Mutational variants of a minibinder against a pentatricopeptide repeat-containing protein from Pentapetalae

Target sequence: MVVARELFDKMPNRDTMSWNAMLNGYAANGDVELFEKLFNEMPESNVYSWNGLIGGYVKNGLFSDALESFKRMLVEGHVVPNDFTLVAVLSACTRLGALDMELF

Starting binder sequence: MSRRERRRRLYEARERLRRAVERAERILREIFEENGLDRRELESFERRIRRIAEPVIERLRELEEALR

The two are predicted to dock like this:
């Protein structure tokens, strides 16, 4: 990811697709701090950016953070959740339920 | 895995999804109330969440029945 980040930083024009590719790469690597930082650096976000953030948290077992991100998405109100967003939210809620049963 | 164990795991998955829908609805209601957001939008999100989940819940129930 270090080399990919260096190449990304040197791109003269970074569209939403390139930002989302880096976001997904960090999420897949488990680089939670880095994908959070990257999302907050994005000049504009769309529903795919938000789905990447929320889905990235779910992939990394950070279900409460996924739900906080969903809250942020709703409260900011600039980007409307789609069905993929809601699937990610349900996944977080399902996984939290499984975690609670495991702790018993 | 035995038929009984497979059927039991399907039941547990179905119940886990049902409880997840309820949790998502509670979270949405809390967000909308705490931030003064439009109740008609809340209702819309609740309907969409159930529309996503209900076919999956029904399919799991059908698979359980098939293993009876």
């Amino acid at each position: 990811m270090v080399v990919a980040r260096e190449l990304f930083d040197k791109m003269p024009n970074r569209d939403t697709m390139s930002w989302n590719a880096m976001l997904n790469g960090y999420a897949a690597n488990g680089d939670v701090e880095l994908f959070e930082k990257l999302f907050n650096e994005m000049p504009e976000s769309n529903v795919y950016s938000w789905n990447g953030l929320i889905g990235g948290y779910v992939k990394n077992g950070l279900f409460s953070d996924a739900l906080e991100s969903f809250k942020r998405m709703l409260v900011e109100g600039h980007v409307v959740p789609n069905d993929f967003t809601l699937v990610a939210v349900l996944s977080a809620c399902t996984r939290l339920g499984a975690l609670d049963m495991e702790l018993f | 895995m035995s038929r009984r164990e497979r059927r039991r795991r399907l039941y547990e998955a179905r119940e886990r999804l049902r409880r997840a829908v309820e949790r998502a609805e509670r979270i949405l209601r809390e967000i909308f109330e705490e931030n003064g957001l439009d109740r008609r939008e809340l209702e819309s999100f609740e309907r969409r969440i159930r529309r996503i989940a209900e076919p999956v819940i029904e399919r799991l129930r059908e698979l359980e029945e098939a293993l009876r």

All structures and effects on binding were computational predictions rather than measurements.

1. One would expect the Leu28→Ala, Arg48→Trp, Ile52→Lys variant to bind far more weakly than the starting design. It could not be placed reliably on the target. Leu28 (helix 1) had packed against target Phe70, while in helix 2 Arg48 had formed a salt bridge with target Asp83, and Ile52 had met target Asp83, Leu86 and Val87. Lost hydrophobic packing, added bulk or a charge beside nonpolar residues could each have contributed.

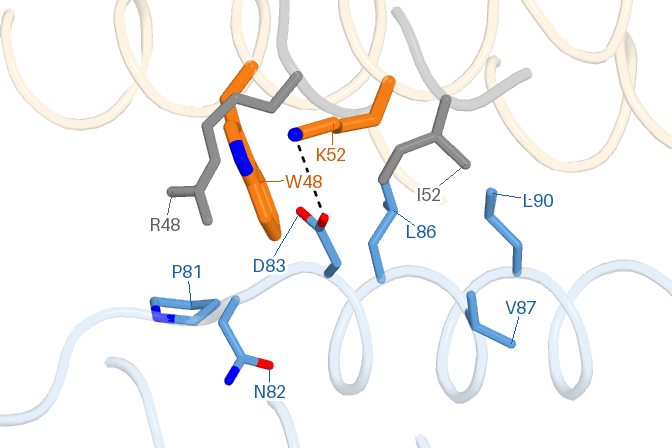
Arg48→Trp and Ile52→Lys near target Pro81, Asp83, Leu86 and Val87, with old side chains gray, new ones orange and target residues blue. In every panel, a dashed line is a polar contact in that particular model; a bond that most other predictions lack is treated as absent in the text.

2. After Arg16→Ala and Ile31→Ala, the predicted interface was less stable than the starting one. In helix 1, Arg16 had rested on target Thr94 and Ala98, and Ile31 on target Lys71 and Leu74. Both alanines only grazed the target, and new packing by binder Arg23, Ile27 and Leu28 apparently did not compensate.

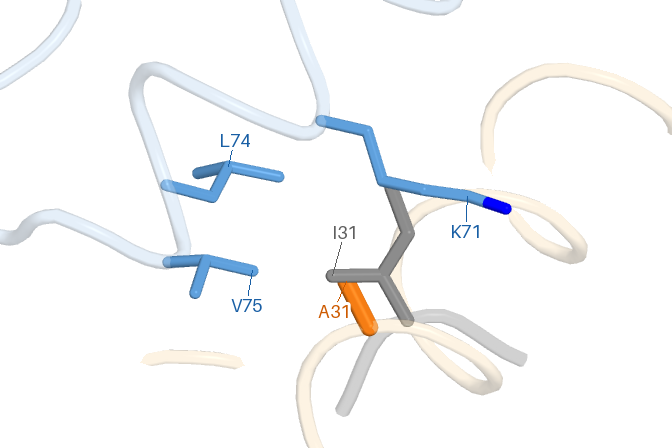
Ile31→Ala beside target Lys71, Leu74 and Val75.

3. Modeling suggested that, upon Leu17→Met and Ala20→Glu, the binder lost much of its affinity. No dependable binding mode emerged. In helix 1, Leu17 had only brushed target Thr94, whereas Ala20 had sat against target Cys93 and Thr94, where a larger, charged side chain may not have fit.

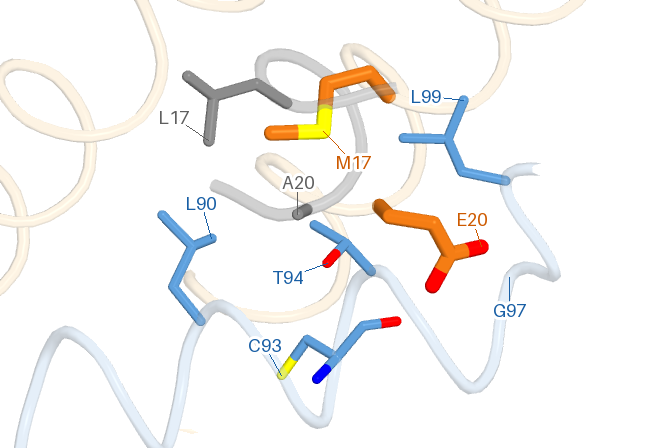
Ala20→Glu and Leu17→Met near target Leu90, Cys93 and Thr94.

4. The Arg16→Lys, Arg48→His, Ile49→Leu variant was expected to bind more weakly than the starting design. Lys16 lost steady contact with the target. His48 formed a hydrogen bond to target Asp83, replacing arginine's salt bridge and its bond to the target Pro81 backbone. Leu49 (helix 2) preserved packing on target Leu86 and Leu90. As with alanine, lost packing at position 16 was a possible cause.

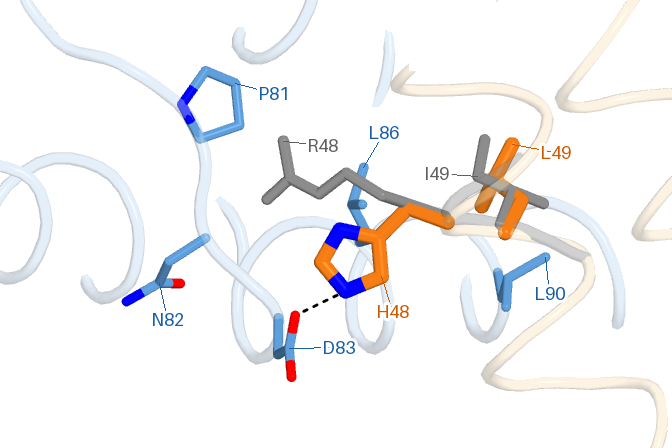
Arg48→His and Ile49→Leu near target Pro81, Asp83, Leu86 and Leu90.

5. With Glu12→Arg and Arg16→Ile, the modeled interface was more stable, and this variant became the current lead. Ile16 kept the packing on target Thr94 and Ala98 and extended it to Met101, suggesting that a branched hydrocarbon suited this largely nonpolar patch. Arg12, a helical turn away, lightly touched target Met101, whereas glutamate had made no steady contact. The two contributions were not separated.

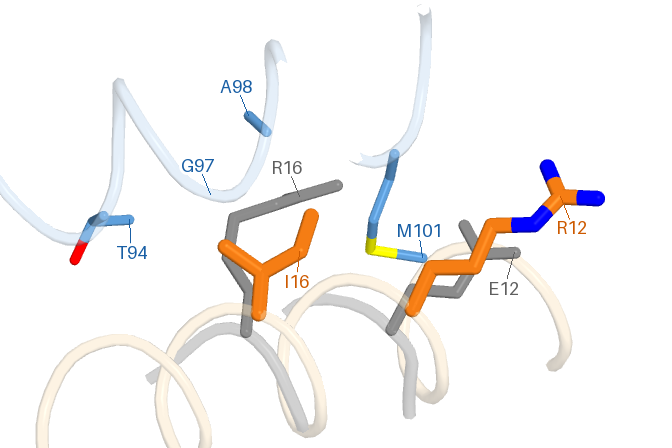
Arg16→Ile and Glu12→Arg near target Thr94, Ala98 and Met101.

6. Modeling suggested that, upon Val56→Lys, Ile57→Leu and Glu64→Ile, the binder gained affinity over the current lead, which this variant replaced. None of these helix 2 positions contacted the target steadily, before or after. Binder Arg12 now packed against target Met101, but the contacts did not explain how the mutations helped.

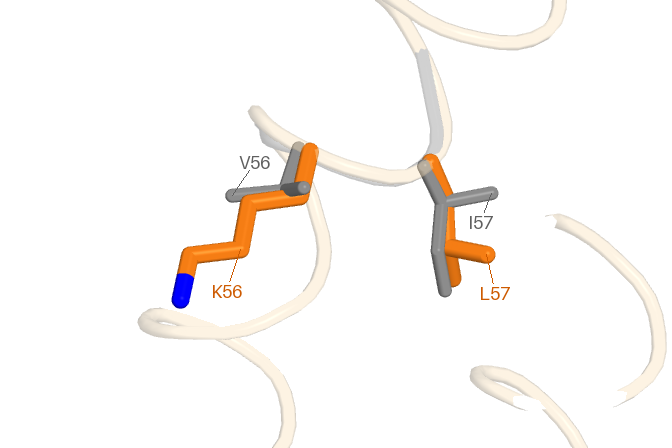
Val56→Lys and Ile57→Leu, with no target residue close enough to draw.

7. One would expect the Glu34→Arg, Phe45→Leu, Arg48→Ser variant to bind about as tightly as the current lead, which was retained. Arg34 (helix 1) lost glutamate's salt bridge to target Lys71, and Ser48 lost arginine's polar bonds. Leu45 (helix 2) reached only target Pro81, whereas phenylalanine had also covered Leu74 and Leu86. New packing by binder Ile27 and Leu28 may have offset these losses.

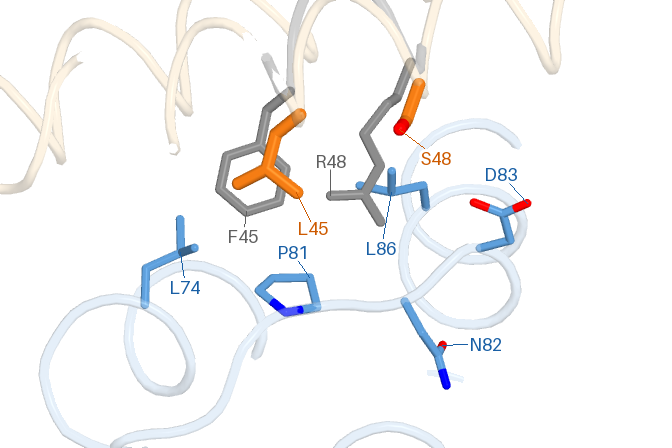
Phe45→Leu and Arg48→Ser near target Leu74, Pro81, Asp83 and Leu86.

8. The predicted interface after Phe32→His and Ile49→Val was less stable than that of the current lead. Phe32 (helix 1) had packed on target Leu74, but the more polar histidine made no steady contact, and binder Phe45 also lost hold of that leucine. The shorter Val49 only skimmed target Leu86, against which isoleucine had packed.

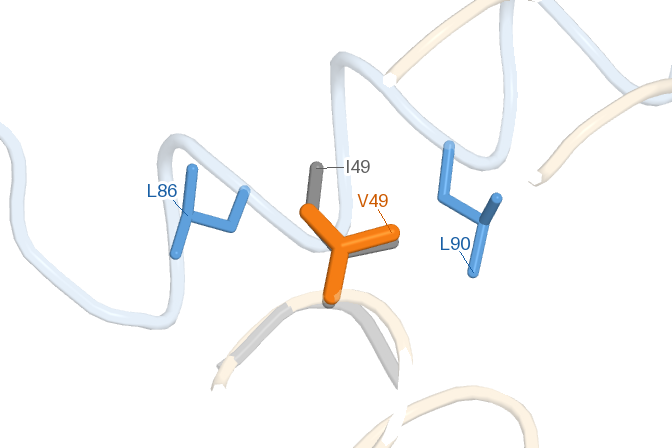
Ile49→Val beside target Leu86 and Leu90.

9. Modeling suggested that, upon Arg19→Gly and Ile49→Val, the binder roughly retained its affinity, and the lead was unchanged. Position 19 (helix 1) had no steady target contact in either form, and Val49 here maintained packing on target Leu86. This tolerance of valine pointed to Phe32→His as the likelier liability in variant 8.

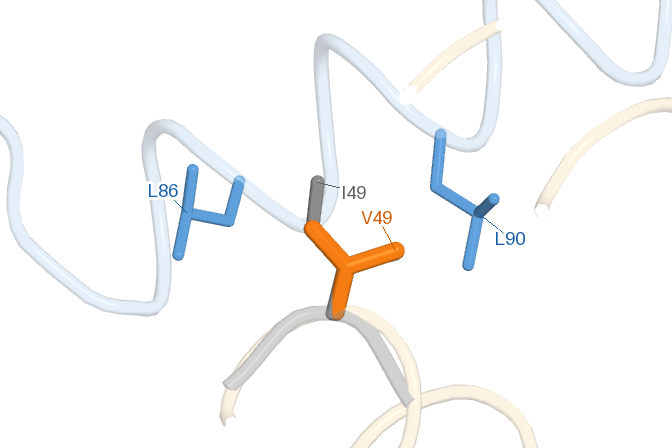
Ile49→Val near target Leu86 and Leu90.

10. The Glu34→His, Asn35→Gln, Ala53→Leu variant was expected to bind far more weakly than the current lead. Its placement on the target was uncertain. In helix 1, Glu34 had paired with target Lys71 and Asn35 had packed on target Val75, while Ala53 (helix 2) had lain just within reach of target Leu90. Since variant 7 tolerated losing that salt bridge, crowding by Leu53 was one possible explanation.

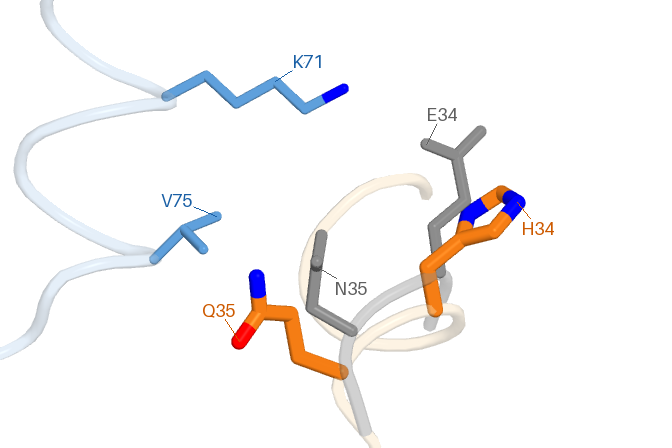
Asn35→Gln and Glu34→His near target Lys71 and Val75, with the variant superimposed on the earlier design's pose.

11. Following Ala20→Thr and Arg51→His, the modeled interface was far less stable than that of the current lead. Thr20 added packing on target Leu90 and a hydrogen bond to target Thr94, but binder Ile16 came away from target Thr94 and Ala98. His51 (helix 2) lost arginine's salt bridge to target Asp83, and the bridge from binder Glu34 also disappeared. Even modest bulk at position 20 may have displaced helix 1, although His51 could have shared responsibility.

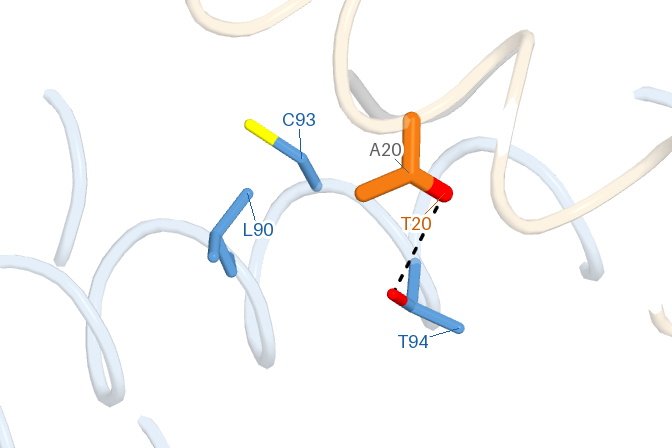
Ala20→Thr beside target Leu90, Cys93 and Thr94.

12. Modeling suggested that, upon Leu42→Ala and Leu60→Tyr, affinity stayed near that of the current lead, which was kept. Neither helix 2 position engaged the target steadily, before or after. Binder Arg48 lost its hydrogen bond to the target Pro81 backbone without evident cost.

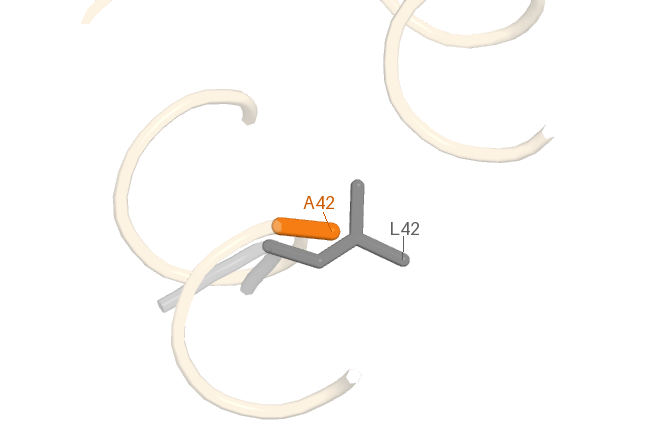
Leu42→Ala, with no target residue near enough to show.

13. One would expect the Ile31→Ala, Phe45→Leu variant to bind about as tightly as the current lead, which remained in place. Ala31 packed on target Leu74 but no longer on Lys71, and Leu45 retained only target Pro81. Binder Ile27 and Leu28 gained packing on target Phe70 and Leu74, respectively, perhaps compensating. The tolerance of Ala31 suggested that Arg16→Ala had mattered more in variant 2.

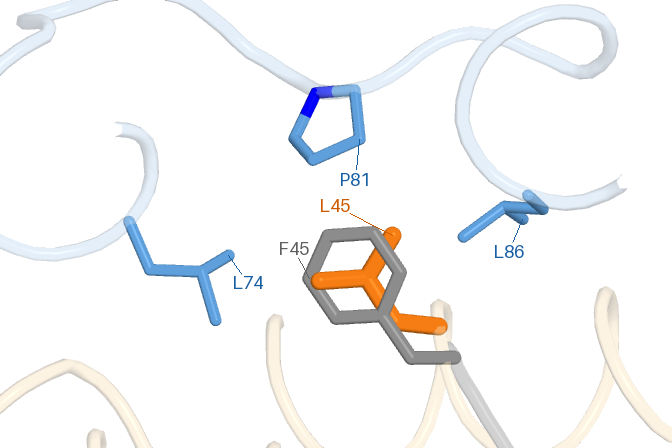
Phe45→Leu beside target Leu74, Pro81 and Leu86.

14. The interface after Leu28→Ile and Phe45→Leu was predicted to be about as stable as before, and neither mutation was adopted. Ile28 preserved packing on target Phe70, and Leu45 held target Pro81 and Leu86 while losing Leu74. Sizable aliphatic side chains thus appeared adequate at both sites.

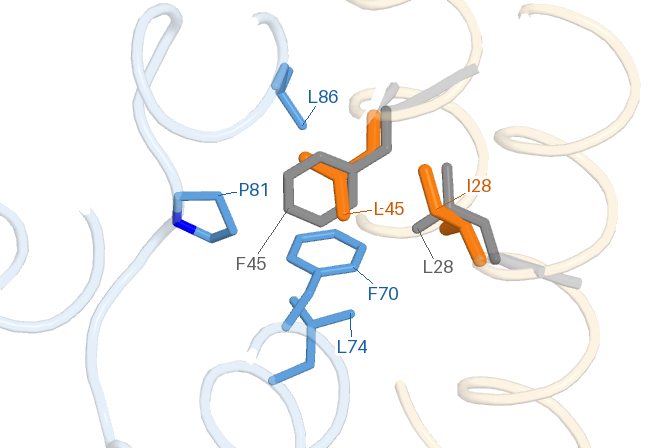
Phe45→Leu and Leu28→Ile near target Phe70, Leu74, Pro81 and Leu86.

15. Modeling suggested that, upon Ala20→Met, Ile31→Met and Leu37→Ser, the binder lost much of the current lead's affinity. No reliable complex was obtained. Leu37, in the binder's loop, had only grazed target Leu74, and Ile31 had packed on target Lys71 and Leu74. Like glutamate and threonine, methionine at position 20 may have been too large for the space against target Cys93 and Thr94.

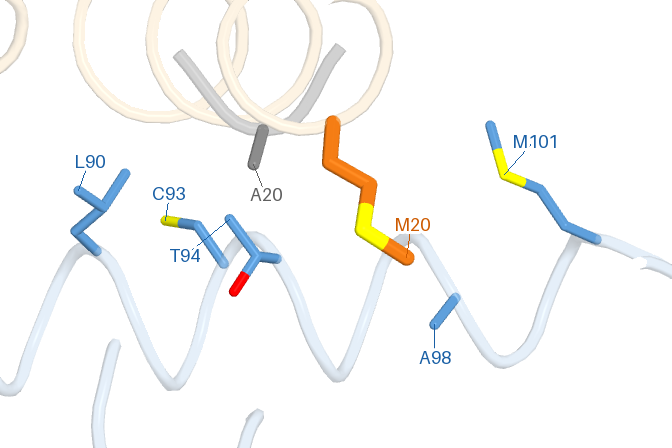
Ala20→Met near target Leu90, Cys93, Thr94 and Ala98.

16. The Ile31→Met, Asn35→Gly variant was expected to bind more weakly than the current lead. Met31 still packed on target Lys71 and Leu74, but Gly35 gave up the contact with target Val75, and binder Glu34 lost its salt bridge. Variant 7 had tolerated both losses, so the contacts alone did not explain the result. Glycine may have loosened the end of helix 1.

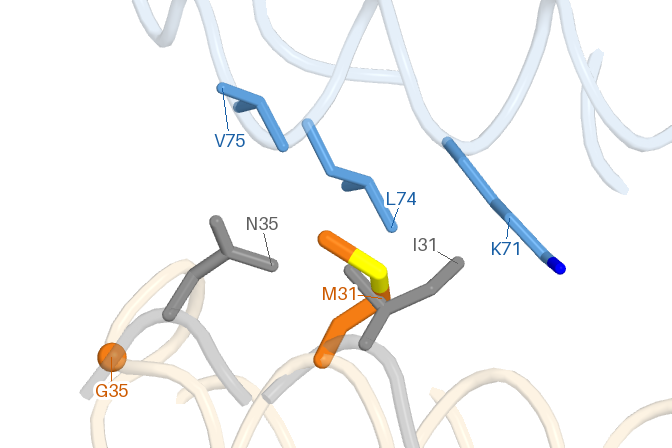
Ile31→Met and Asn35→Gly near target Lys71, Leu74 and Val75.

17. With Phe45→Leu and Ile49→Val, the modeled interface was about as stable as that of the current lead, which was not replaced. Leu45 again lost target Leu74 but kept Pro81 and Leu86, and Val49 still packed on target Leu86. This hydrophobic patch apparently accepted smaller nonpolar partners.

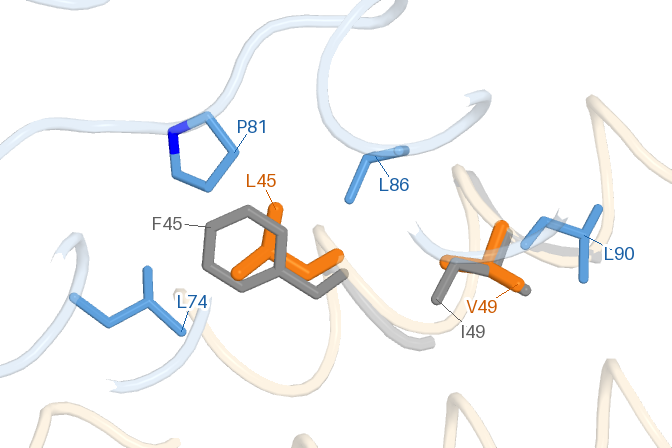
Phe45→Leu and Ile49→Val near target Leu74, Pro81, Leu86 and Leu90.

18. Modeling suggested that, upon Asn35→His and Arg48→Ser, the binder roughly retained its affinity, leaving the lead unchanged. His35 took over asparagine's packing on target Val75. Ser48 made only glancing contact with target Asp83 and Leu86, again suggesting that arginine's polar bonds were dispensable.

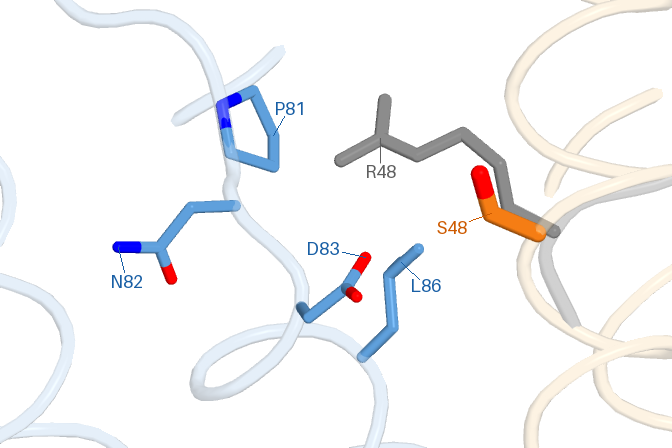
Arg48→Ser near target Pro81, Asp83 and Leu86.

Variant 6 was the best design overall, carrying Glu12→Arg, Arg16→Ile, Val56→Lys, Ile57→Leu and Glu64→Ile. Its interface was modeled with confidence, and its predicted binding was far better than that of the starting design.

Final binder sequence: MSRRERRRRLYRAREILRRAVERAERILREIFEENGLDRRELESFERRIRRIAEPKLERLRELIEALR

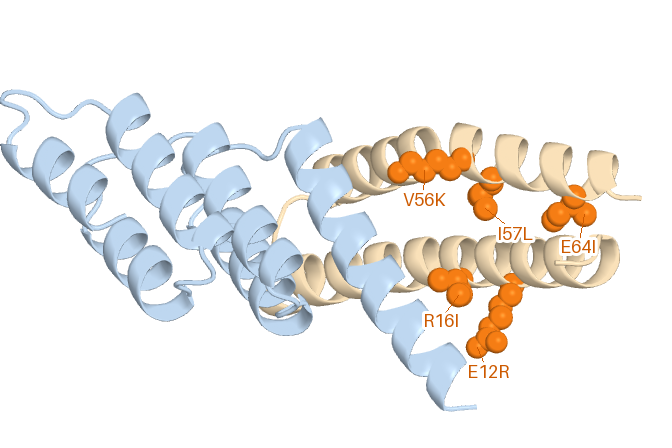
The final complex, with the target pale blue, the binder pale orange and side chains differing from the start shown as orange spheres.

Although no mutation was tested alone, the predictions favored broad hydrophobic coverage of the target. Along binder helix 1, they favored Ile16 with Arg12 over the target's Thr94, Ala98 and Met101 patch, and a small alanine at position 20 against target Cys93 and Thr94. Sizable nonpolar residues suited binder positions 28 and 32, facing target Phe70 and Leu74. In helix 2, Phe or Leu at 45 and Ile or Val at 49, together with Ile52, served the target surface formed by Pro81, Leu86 and Val87. Salt bridges from binder Glu34 and Arg48 appeared optional, while those from Arg23 to target Asp100 and Arg51 to target Asp83 were of unresolved importance. The predictions argued most consistently against enlarging binder position 20 and, more tentatively, against Ala or Lys at 16, Met at 31, His at 32, Gly at 35 and added bulk at 53.